Client: How does an antibody grip a site that mixes acids and bases with nonpolar side chains? The target is a bacterial DUF1653 domain-containing protein.

Its sequence is: MQAPAAGRYRHFKGGYYQVLTLALHTETGEQLVVYQSEQDGAVYARPVVMFMEWIEHQGRVVSRFSPVAE

The starting Fv is: VH: EVQLVESGGGLVQPGRSLRLSCTASGFFFRFKDLSWVRQAPGKGLEWVAEIEPKPDFYHTEYAESVKGRFTISRDDSKSIVYLQMNSLRTEDTALYYCTRVNTYILNKSAKSHKAIDVWGKGTTVTVSS VL: DIQMTQSPSSVSASVGDRVTITCRASQSNIKIVNWYQQKPGKAPKLLIYASDNLESGVPSRFSGSGSGTDFTLTISSLQPEDFASYFCQQHYSGRFTFGGGTKVEME

Here is the predicted structure of the unmutated complex.
Amino acid sequence: MQAPAAGRYRHFKGGYYQVLTLALHTETGEQLVVYQSEQDGAVYARPVVMFMEWIEHQGRVVSRFSPVAE
Amino acid sequence: EVQLVESGGGLVQPGRSLRLSCTASGFFFRFKDLSWVRQAPGKGLEWVAEIEPKPDFYHTEYAESVKGRFTISRDDSKSIVYLQMNSLRTEDTALYYCTRVNTYILNKSAKSHKAIDVWGKGTTVTVSS
Amino acid sequence: DIQMTQSPSSVSASVGDRVTITCRASQSNIKIVNWYQQKPGKAPKLLIYASDNLESGVPSRFSGSGSGTDFTLTISSLQPEDFASYFCQQHYSGRFTFGGGTKVEME
Repeated sequence: MQAPAAGRYRHFKGGYYQVLTLALHTETGEQLVVYQSEQDGAVYARPVVMFMEWIEHQGRVVSRFSPVAE
Repeated sequence: EVQLVESGGGLVQPGRSLRLSCTASGFFFRFKDLSWVRQAPGKGLEWVAEIEPKPDFYHTEYAESVKGRFTISRDDSKSIVYLQMNSLRTEDTALYYCTRVNTYILNKSAKSHKAIDVWGKGTTVTVSS
Repeated sequence: DIQMTQSPSSVSASVGDRVTITCRASQSNIKIVNWYQQKPGKAPKLLIYASDNLESGVPSRFSGSGSGTDFTLTISSLQPEDFASYFCQQHYSGRFTFGGGTKVEME
């Protein structure tokens, strides 16, 4: 699984986020995506696998988070 | 320690509405998926609905049998998940379990997987004339 | 949409027996399932996730396997506490679907 590049991403339900950096979880060794909601500024971390996963939506397979140009 | 406690079940007539509540404790509720599963008397398990947490934009999914009639929601400040059941039918009669959905990372496979790892004791809904 | 067919619907067995339960998905793109145990009057509990991973605290006599449309739960040596109903379940496209269940009962 390739880690996401820093930049702007769109959640498939319409929300927008900034991927700020990547981190390593010192207890588990797991690689995390650190990202920030454009709506309210909240900062979250989740495993790269969960951030990059594909889901089925309206009969199509799409990314949970898709990169946004610009 | 980890607990899910359902309430709000009862006897109602077809076409009426009922709201189930589920109070959670012992875990970080605001970061977990929550769902409802029902079991009609003497029958198997049927998934009803799921709601993802705020970081996933509170995304919801519903079984086709309830879509348009039931609404799952959550109050992260109170650690409560709800199931609003409208236009109830006799086939909605069941024991309704509140459940926690956990996401497992499958060894270095670049895949995640969901499974229900915590179940409440359930609350009974009976829909009859 | 997706159907999960379990077989057998029931099995009579004795303590010490090897018990095998199968679950078949209606679509070939289903790759992994979960397995749950439900004792009479109790809520279900997770046994196996993602086809072959034991949930924490589950005895090693339980194992799972399978791929494609066919999945198997095996109890290598049945114990008295294993008489229960067992359900397979898949997660696809944000939705969960359970099999019809298999009741394992004392012979």

Consultant: It has to match charges locally while covering greasy surface. Every structure and outcome here is computed, with designs judged at their predicted interface, and nothing is measured. H: and L: mark the antibody's heavy and light chains, each numbered sequentially; unprefixed residues are the target's.

In CDR-H2, H:K54 pairs with D40, and H:D56 with R46 and R64. H:P55 rests on Y44, H:F57 on H11, K13 and G15, and H:H59 on F12 and K13. In CDR-H3, H:T103 meets M50, H:I105 covers V49 and M50, and H:S112 hydrogen-bonds to E53. In CDR-L3, L:Y92 lies against E56. This design is our template until a mutant beats it and takes over.

Client: Does H:D56P favour or disfavour binding?

Consultant: It strongly disfavours predicted binding. Proline cannot form the aspartate's salt bridges to R46 and R64, and it may also distort the loop. The mutant has no reliable placement on the target.

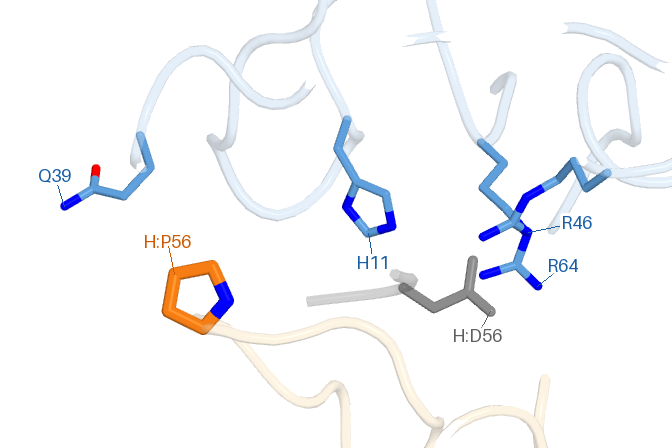
H:D56P overlaid on the template's pose near H11, R46 and R64, with the old side chain gray, the new one orange and target residues blue. Each close-up shows one of several predicted models, with close polar atoms joined by dashes; the text goes by what most predictions agree on, which may be fewer bonds.

Client: Is H:E52D bad news for binding?

Consultant: No, it is predicted to be neither good nor bad. This CDR-H2 glutamate only grazes R64, whereas the shorter aspartate pairs with K13, and H:D56 gains a hydrogen bond to H11. The contacts don't explain why that brings no benefit. The template stays.

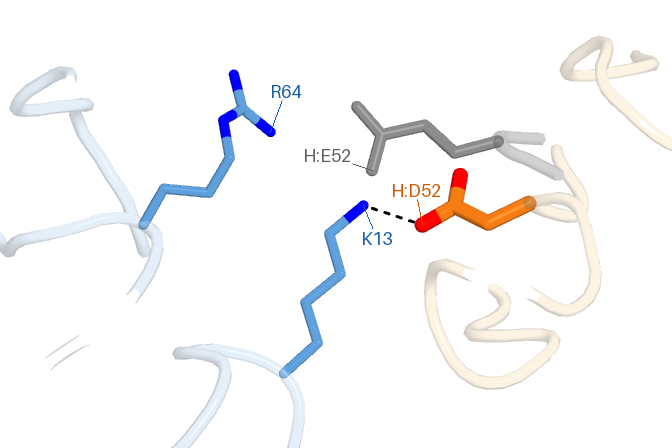
H:E52D with target residues K13 and R64.

Client: How does H:S112N/L:S93R change binding?

Consultant: It sharply erodes modelled binding. In the template, H:S112 hydrogen-bonds to E53 and L:S93 just brushes E56. Both replacements are larger and may fit poorly, but no dependable complex emerges to show which is responsible.

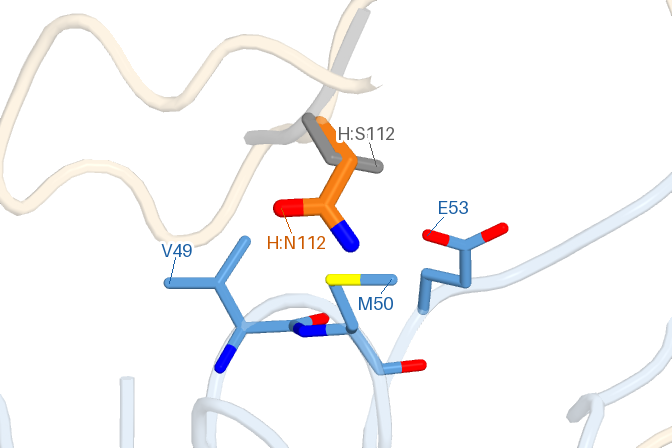
H:S112N overlaid on the template's pose beside V49, M50 and E53.

Client: Would you expect H:K54S/H:S112H to help engage the target?

Consultant: No, I expect it to hinder engagement greatly. Serine gives up the charge that pairs H:K54 with D40, while histidine puts a ring where a small hydroxyl meets E53. Either could matter, and the binding geometry is uncertain.

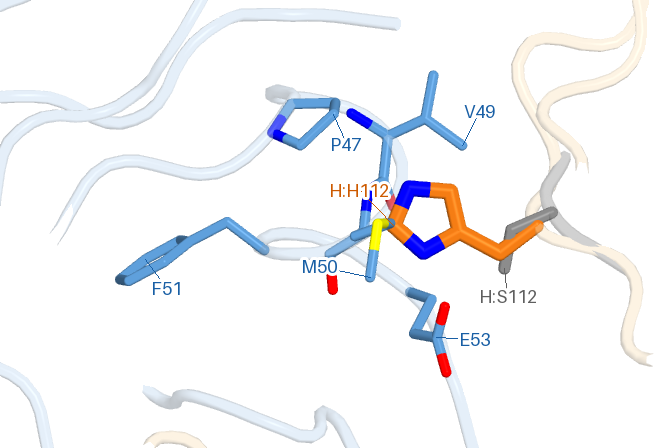
H:S112H superimposed on the template's pose near V49, M50 and E53.

Client: What's the verdict on H:P55W/H:F57T?

Consultant: Unfavourable, with much weaker predicted binding. The proline contacts Y44 and hydrogen-bonds through its backbone to R46; the phenylalanine covers H11, K13 and G15. The mutant finds no convincing pose, perhaps because tryptophan crowds one spot or threonine underfills the other.

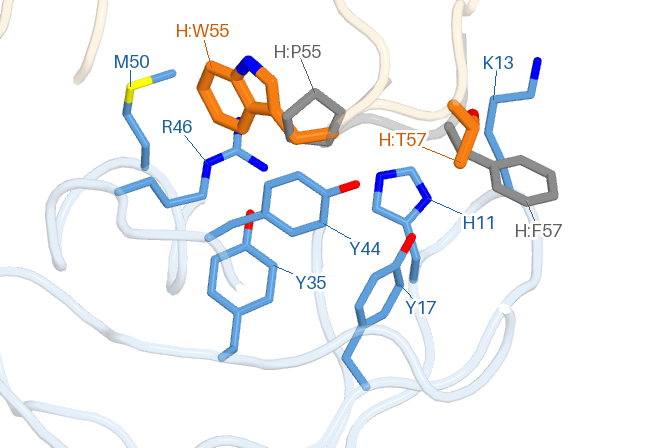
H:P55W/H:F57T with H11, K13, Y44 and R46.

Client: With H:I105P, does the antibody become less sticky?

Consultant: Yes, less sticky in the prediction. Isoleucine suits the nonpolar helix residues V49 and M50. Proline has less reach and restricts the backbone, which may spoil that fit, though its own contacts are unresolved.

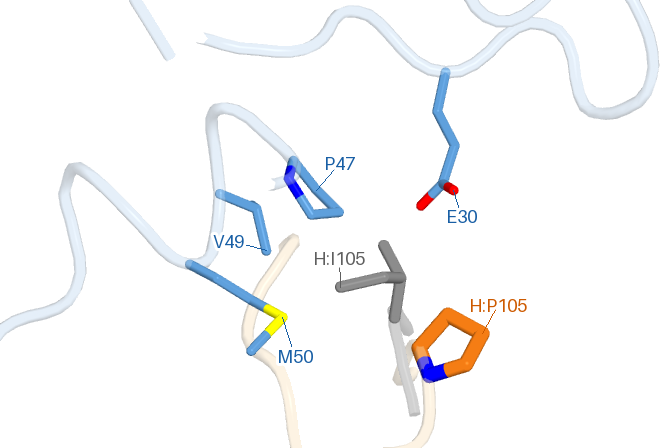
H:I105P with P47, V49 and M50.

Client: Does H:T103E/L:S93L favour or disfavour binding?

Consultant: It disfavours computed binding. A charge replaces the threonine touching M50, and a greasy leucine replaces the serine near acidic E56. Both are plausible mismatches, but the pose is uncertain and neither mutation is isolated.

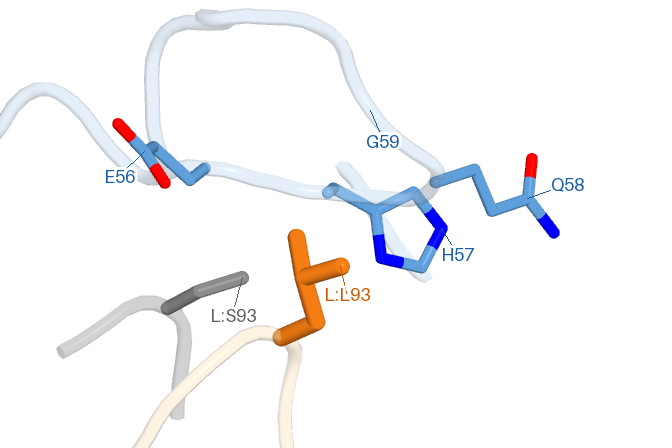
L:S93L with E56, H57, Q58 and G59.

Client: Is H:I105V/H:S112V bad news for binding?

Consultant: No, the prediction is very good news. H:V112 trades serine's hydrogen bond for close contact with V49, M50 and E53. The smaller H:V105 keeps V49 but lets go of M50, and H:D56 gains a hydrogen bond to H11. Better coverage of the nonpolar helix is a likely reason, though neither valine can take sole credit. This mutant becomes the template.

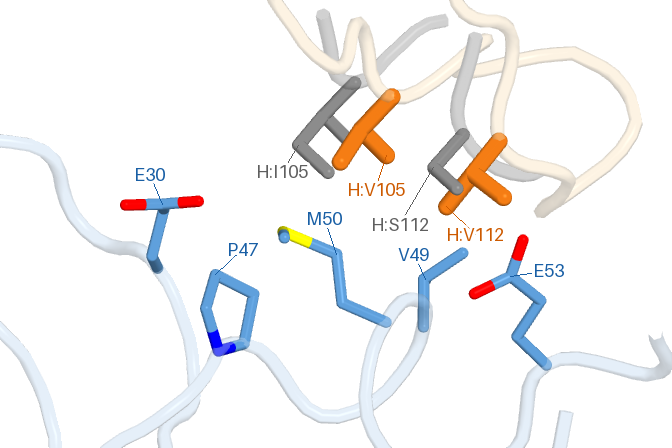
H:I105V/H:S112V with P47, V49, M50 and E53.

Client: Briefly, how does H:K114R change binding?

Consultant: It boosts predicted binding. This CDR-H3 lysine sits near R64, another positive charge. Arginine has the same neighbour but also forms a salt bridge to E53, probably helped by its longer reach and broad charged tip. H:V105 also picks up P47. The mutation joins both valines in the template.

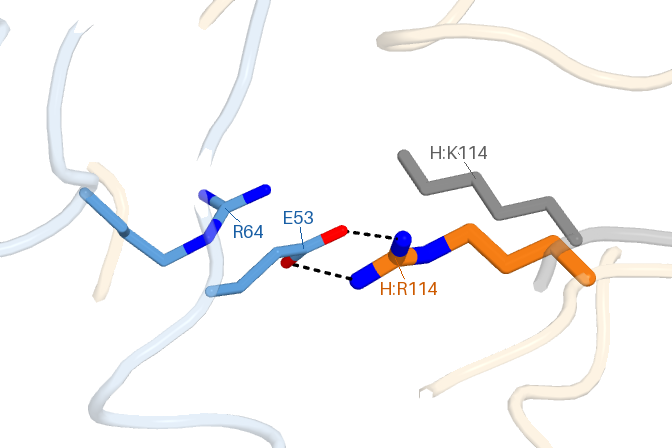
H:K114R with E53 and R64.

Client: Would you expect H:D56Y/H:F57V to help?

Consultant: No, it is expected to hinder engagement severely. Tyrosine removes the acid that links H11, R46 and R64. Valine replaces a ring that, in this template, spans H11, K13, G15 and Y17. Either loss might explain why no trustworthy pose appears.

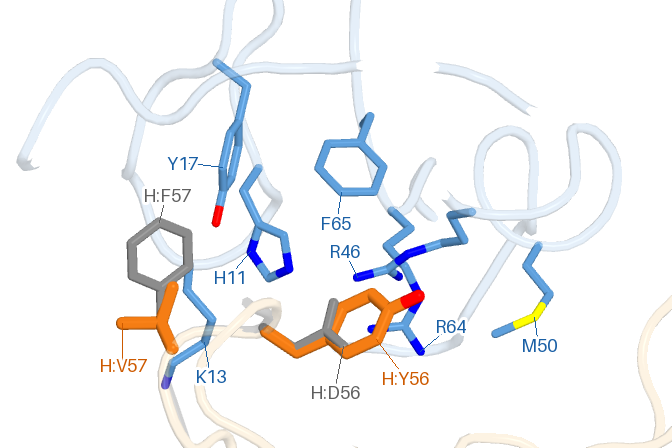
H:D56Y/H:F57V overlaid on the template's pose near H11, Y17, R46 and R64.

Client: What's the verdict on H:K111T/L:S93E?

Consultant: Neutral, with predicted binding about unchanged. Lysine and threonine alike only skim V49 from CDR-H3. The light-chain glutamate lies against E56 as the serine now does, despite the like charges. The contacts hardly shift, and the template stays.

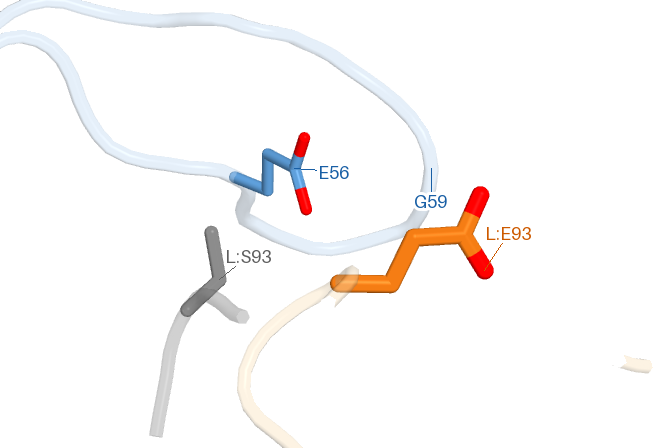
L:S93E near E56 and G59, with the template laid onto the mutant's pose.

Client: Does H:F57Y/H:H59Y make the antibody less sticky?

Consultant: Yes, far less sticky as modelled. H:Y57 gains G14 but loses Y17. H:Y59 keeps F12 and K13 and adds a hydrogen bond to the target's H57. Meanwhile, H:P55 loses the backbone hydrogen bond it makes to Y17 in the template, and the bond between H:D56 and H11 gives way to one involving backbone. The larger rings may shift CDR-H2, costing more than the new contacts repay.

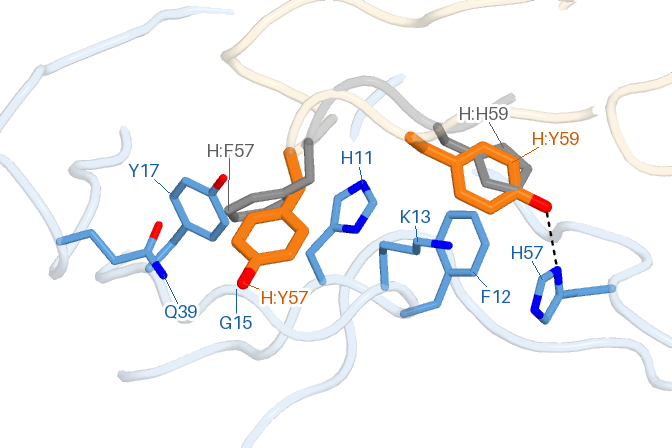
H:F57Y/H:H59Y with H11, F12, K13, Y17 and H57.

Client: Does H:D56M favour or disfavour binding?

Consultant: It heavily disfavours binding in the prediction. Methionine is flexible but uncharged, so it cannot replace the salt bridges to R46 and R64, and it is a poor hydrogen-bond partner for H11. No clear binding mode emerges.

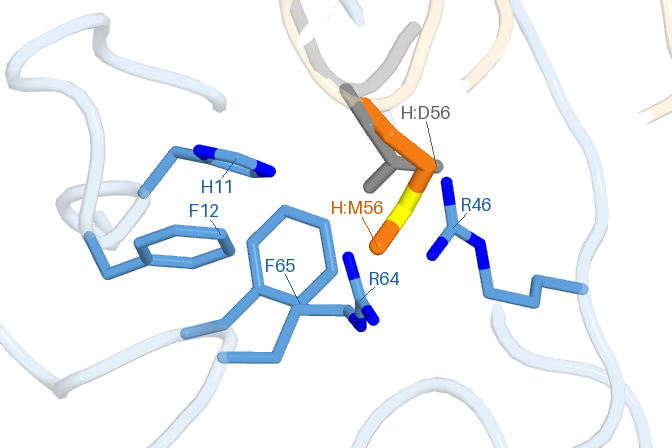
H:D56M superimposed on the template's pose near H11, R46 and R64.

Client: Is H:D56L bad news?

Consultant: Yes, very bad news for computed binding. Leucine branches much as aspartate does, yet the mutant cannot be placed reliably. That suggests H11, R46 and R64 need the carboxylate's chemistry more than its outline.

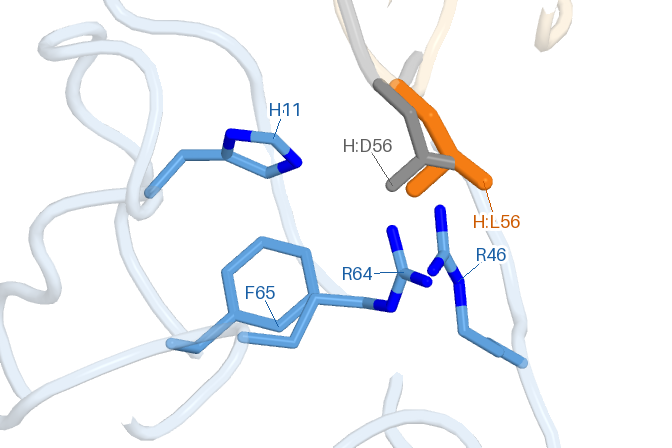
H:D56L overlaid on the template's pose beside H11, R46, R64 and F65.

Client: How does H:D56Q/L:Y92H change binding?

Consultant: It greatly erodes predicted binding. Glutamine can hydrogen-bond but offers the arginines no opposite charge, and histidine may not reach E56 as the tyrosine's hydrogen bond now does. With both changed and the pose in doubt, the blame can't be divided.

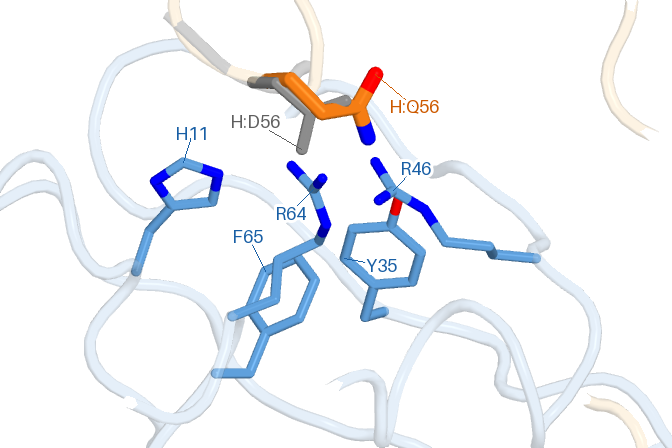
H:D56Q laid onto the template's pose near H11, Y35, R46 and R64.

Client: Would you expect H:D56I to help engage the target?

Consultant: No, I expect a large setback. Isoleucine puts a branched hydrocarbon where aspartate satisfies H11, R46 and R64, probably leaving those groups without a partner. The complex has no well-defined arrangement.

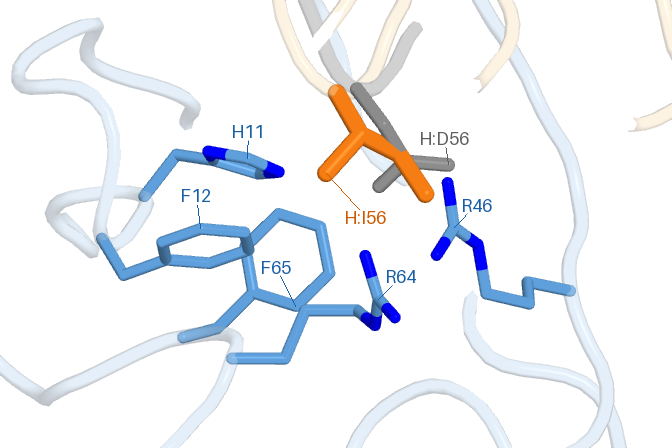
H:D56I overlaid on the template's pose near H11, F12, R46 and R64.

Client: What's the verdict on H:R114A?

Consultant: Unfavourable, with weaker modelled binding. Alanine removes the like charge near R64, but also the salt bridge to E53, and makes no lasting contact itself. Since lysine also trails arginine, the bridge seems worth the repulsion.

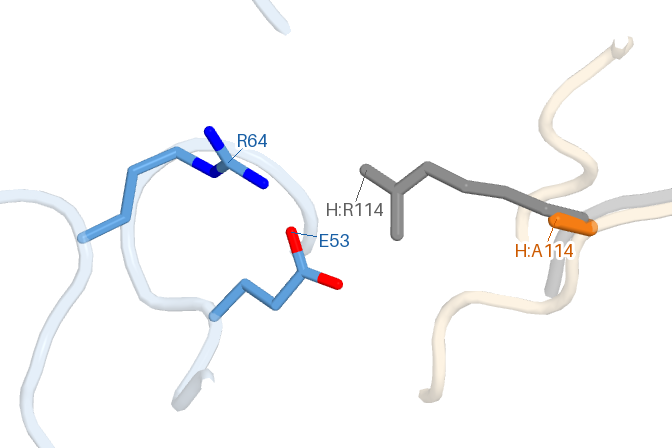
H:R114A with E53 and R64.

Client: With H:F57L/L:Y92Q, does the antibody become less sticky?

Consultant: Yes, it is predicted to be much less sticky. Leucine still touches H11 and K13 and adds a backbone hydrogen bond to K13, but loses G15 and Y17. Glutamine scarcely reaches E56, where tyrosine makes a hydrogen bond. Lost coverage at either site could be the cause.

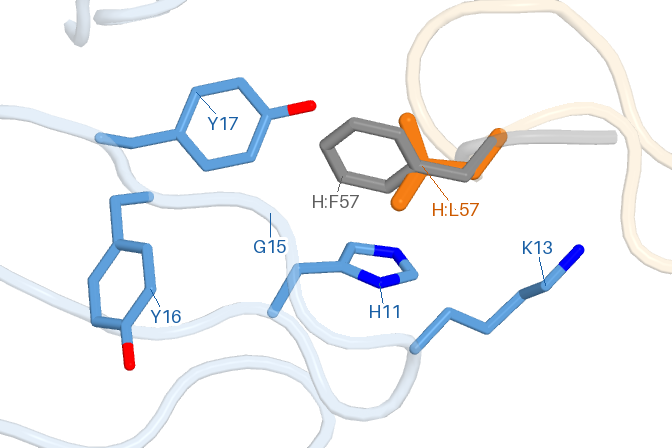
H:F57L with H11, K13, G15 and Y17.

Client: Which design comes out best overall?

Consultant: H:I105V/H:S112V/H:K114R, which has a confidently modelled interface and far better predicted binding than the start.

Its sequence is: VH: EVQLVESGGGLVQPGRSLRLSCTASGFFFRFKDLSWVRQAPGKGLEWVAEIEPKPDFYHTEYAESVKGRFTISRDDSKSIVYLQMNSLRTEDTALYYCTRVNTYVLNKSAKVHRAIDVWGKGTTVTVSS VL: DIQMTQSPSSVSASVGDRVTITCRASQSNIKIVNWYQQKPGKAPKLLIYASDNLESGVPSRFSGSGSGTDFTLTISSLQPEDFASYFCQQHYSGRFTFGGGTKVEME

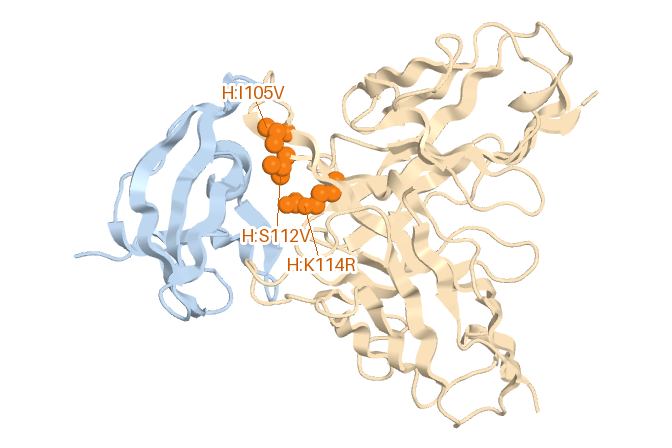
The whole final complex, with the target pale blue, the antibody pale orange and the side chains of H:I105V/H:S112V/H:K114R as orange spheres.

Client: So what does this target want from a binder?

Consultant: The predictions most clearly favour an acid facing H11, R46 and R64, as H:D56 provides. Proline, methionine, leucine and isoleucine there are each very costly alone. Around it, the best design has H:E52 paired with R64, H:K54 with D40, H:F31 and H:P55 against Y44, and H:H59 against F12 and K13. H:F57 and L:Y92 look worth keeping for their reach to Y17 and E56 respectively, although their replacements all come in double mutants.

In CDR-H3, the predictions favour compact nonpolar side chains, H:V105 and H:V112 together, over V49 and M50, with H:R114 reaching E53. They argue against proline in place of H:I105, against stripping away that arginine and against enlarging H:F57 and H:H59 together to tyrosine. An extra hydrogen bond or salt bridge is no guarantee of improvement, so judge each by what happens to the contacts around it.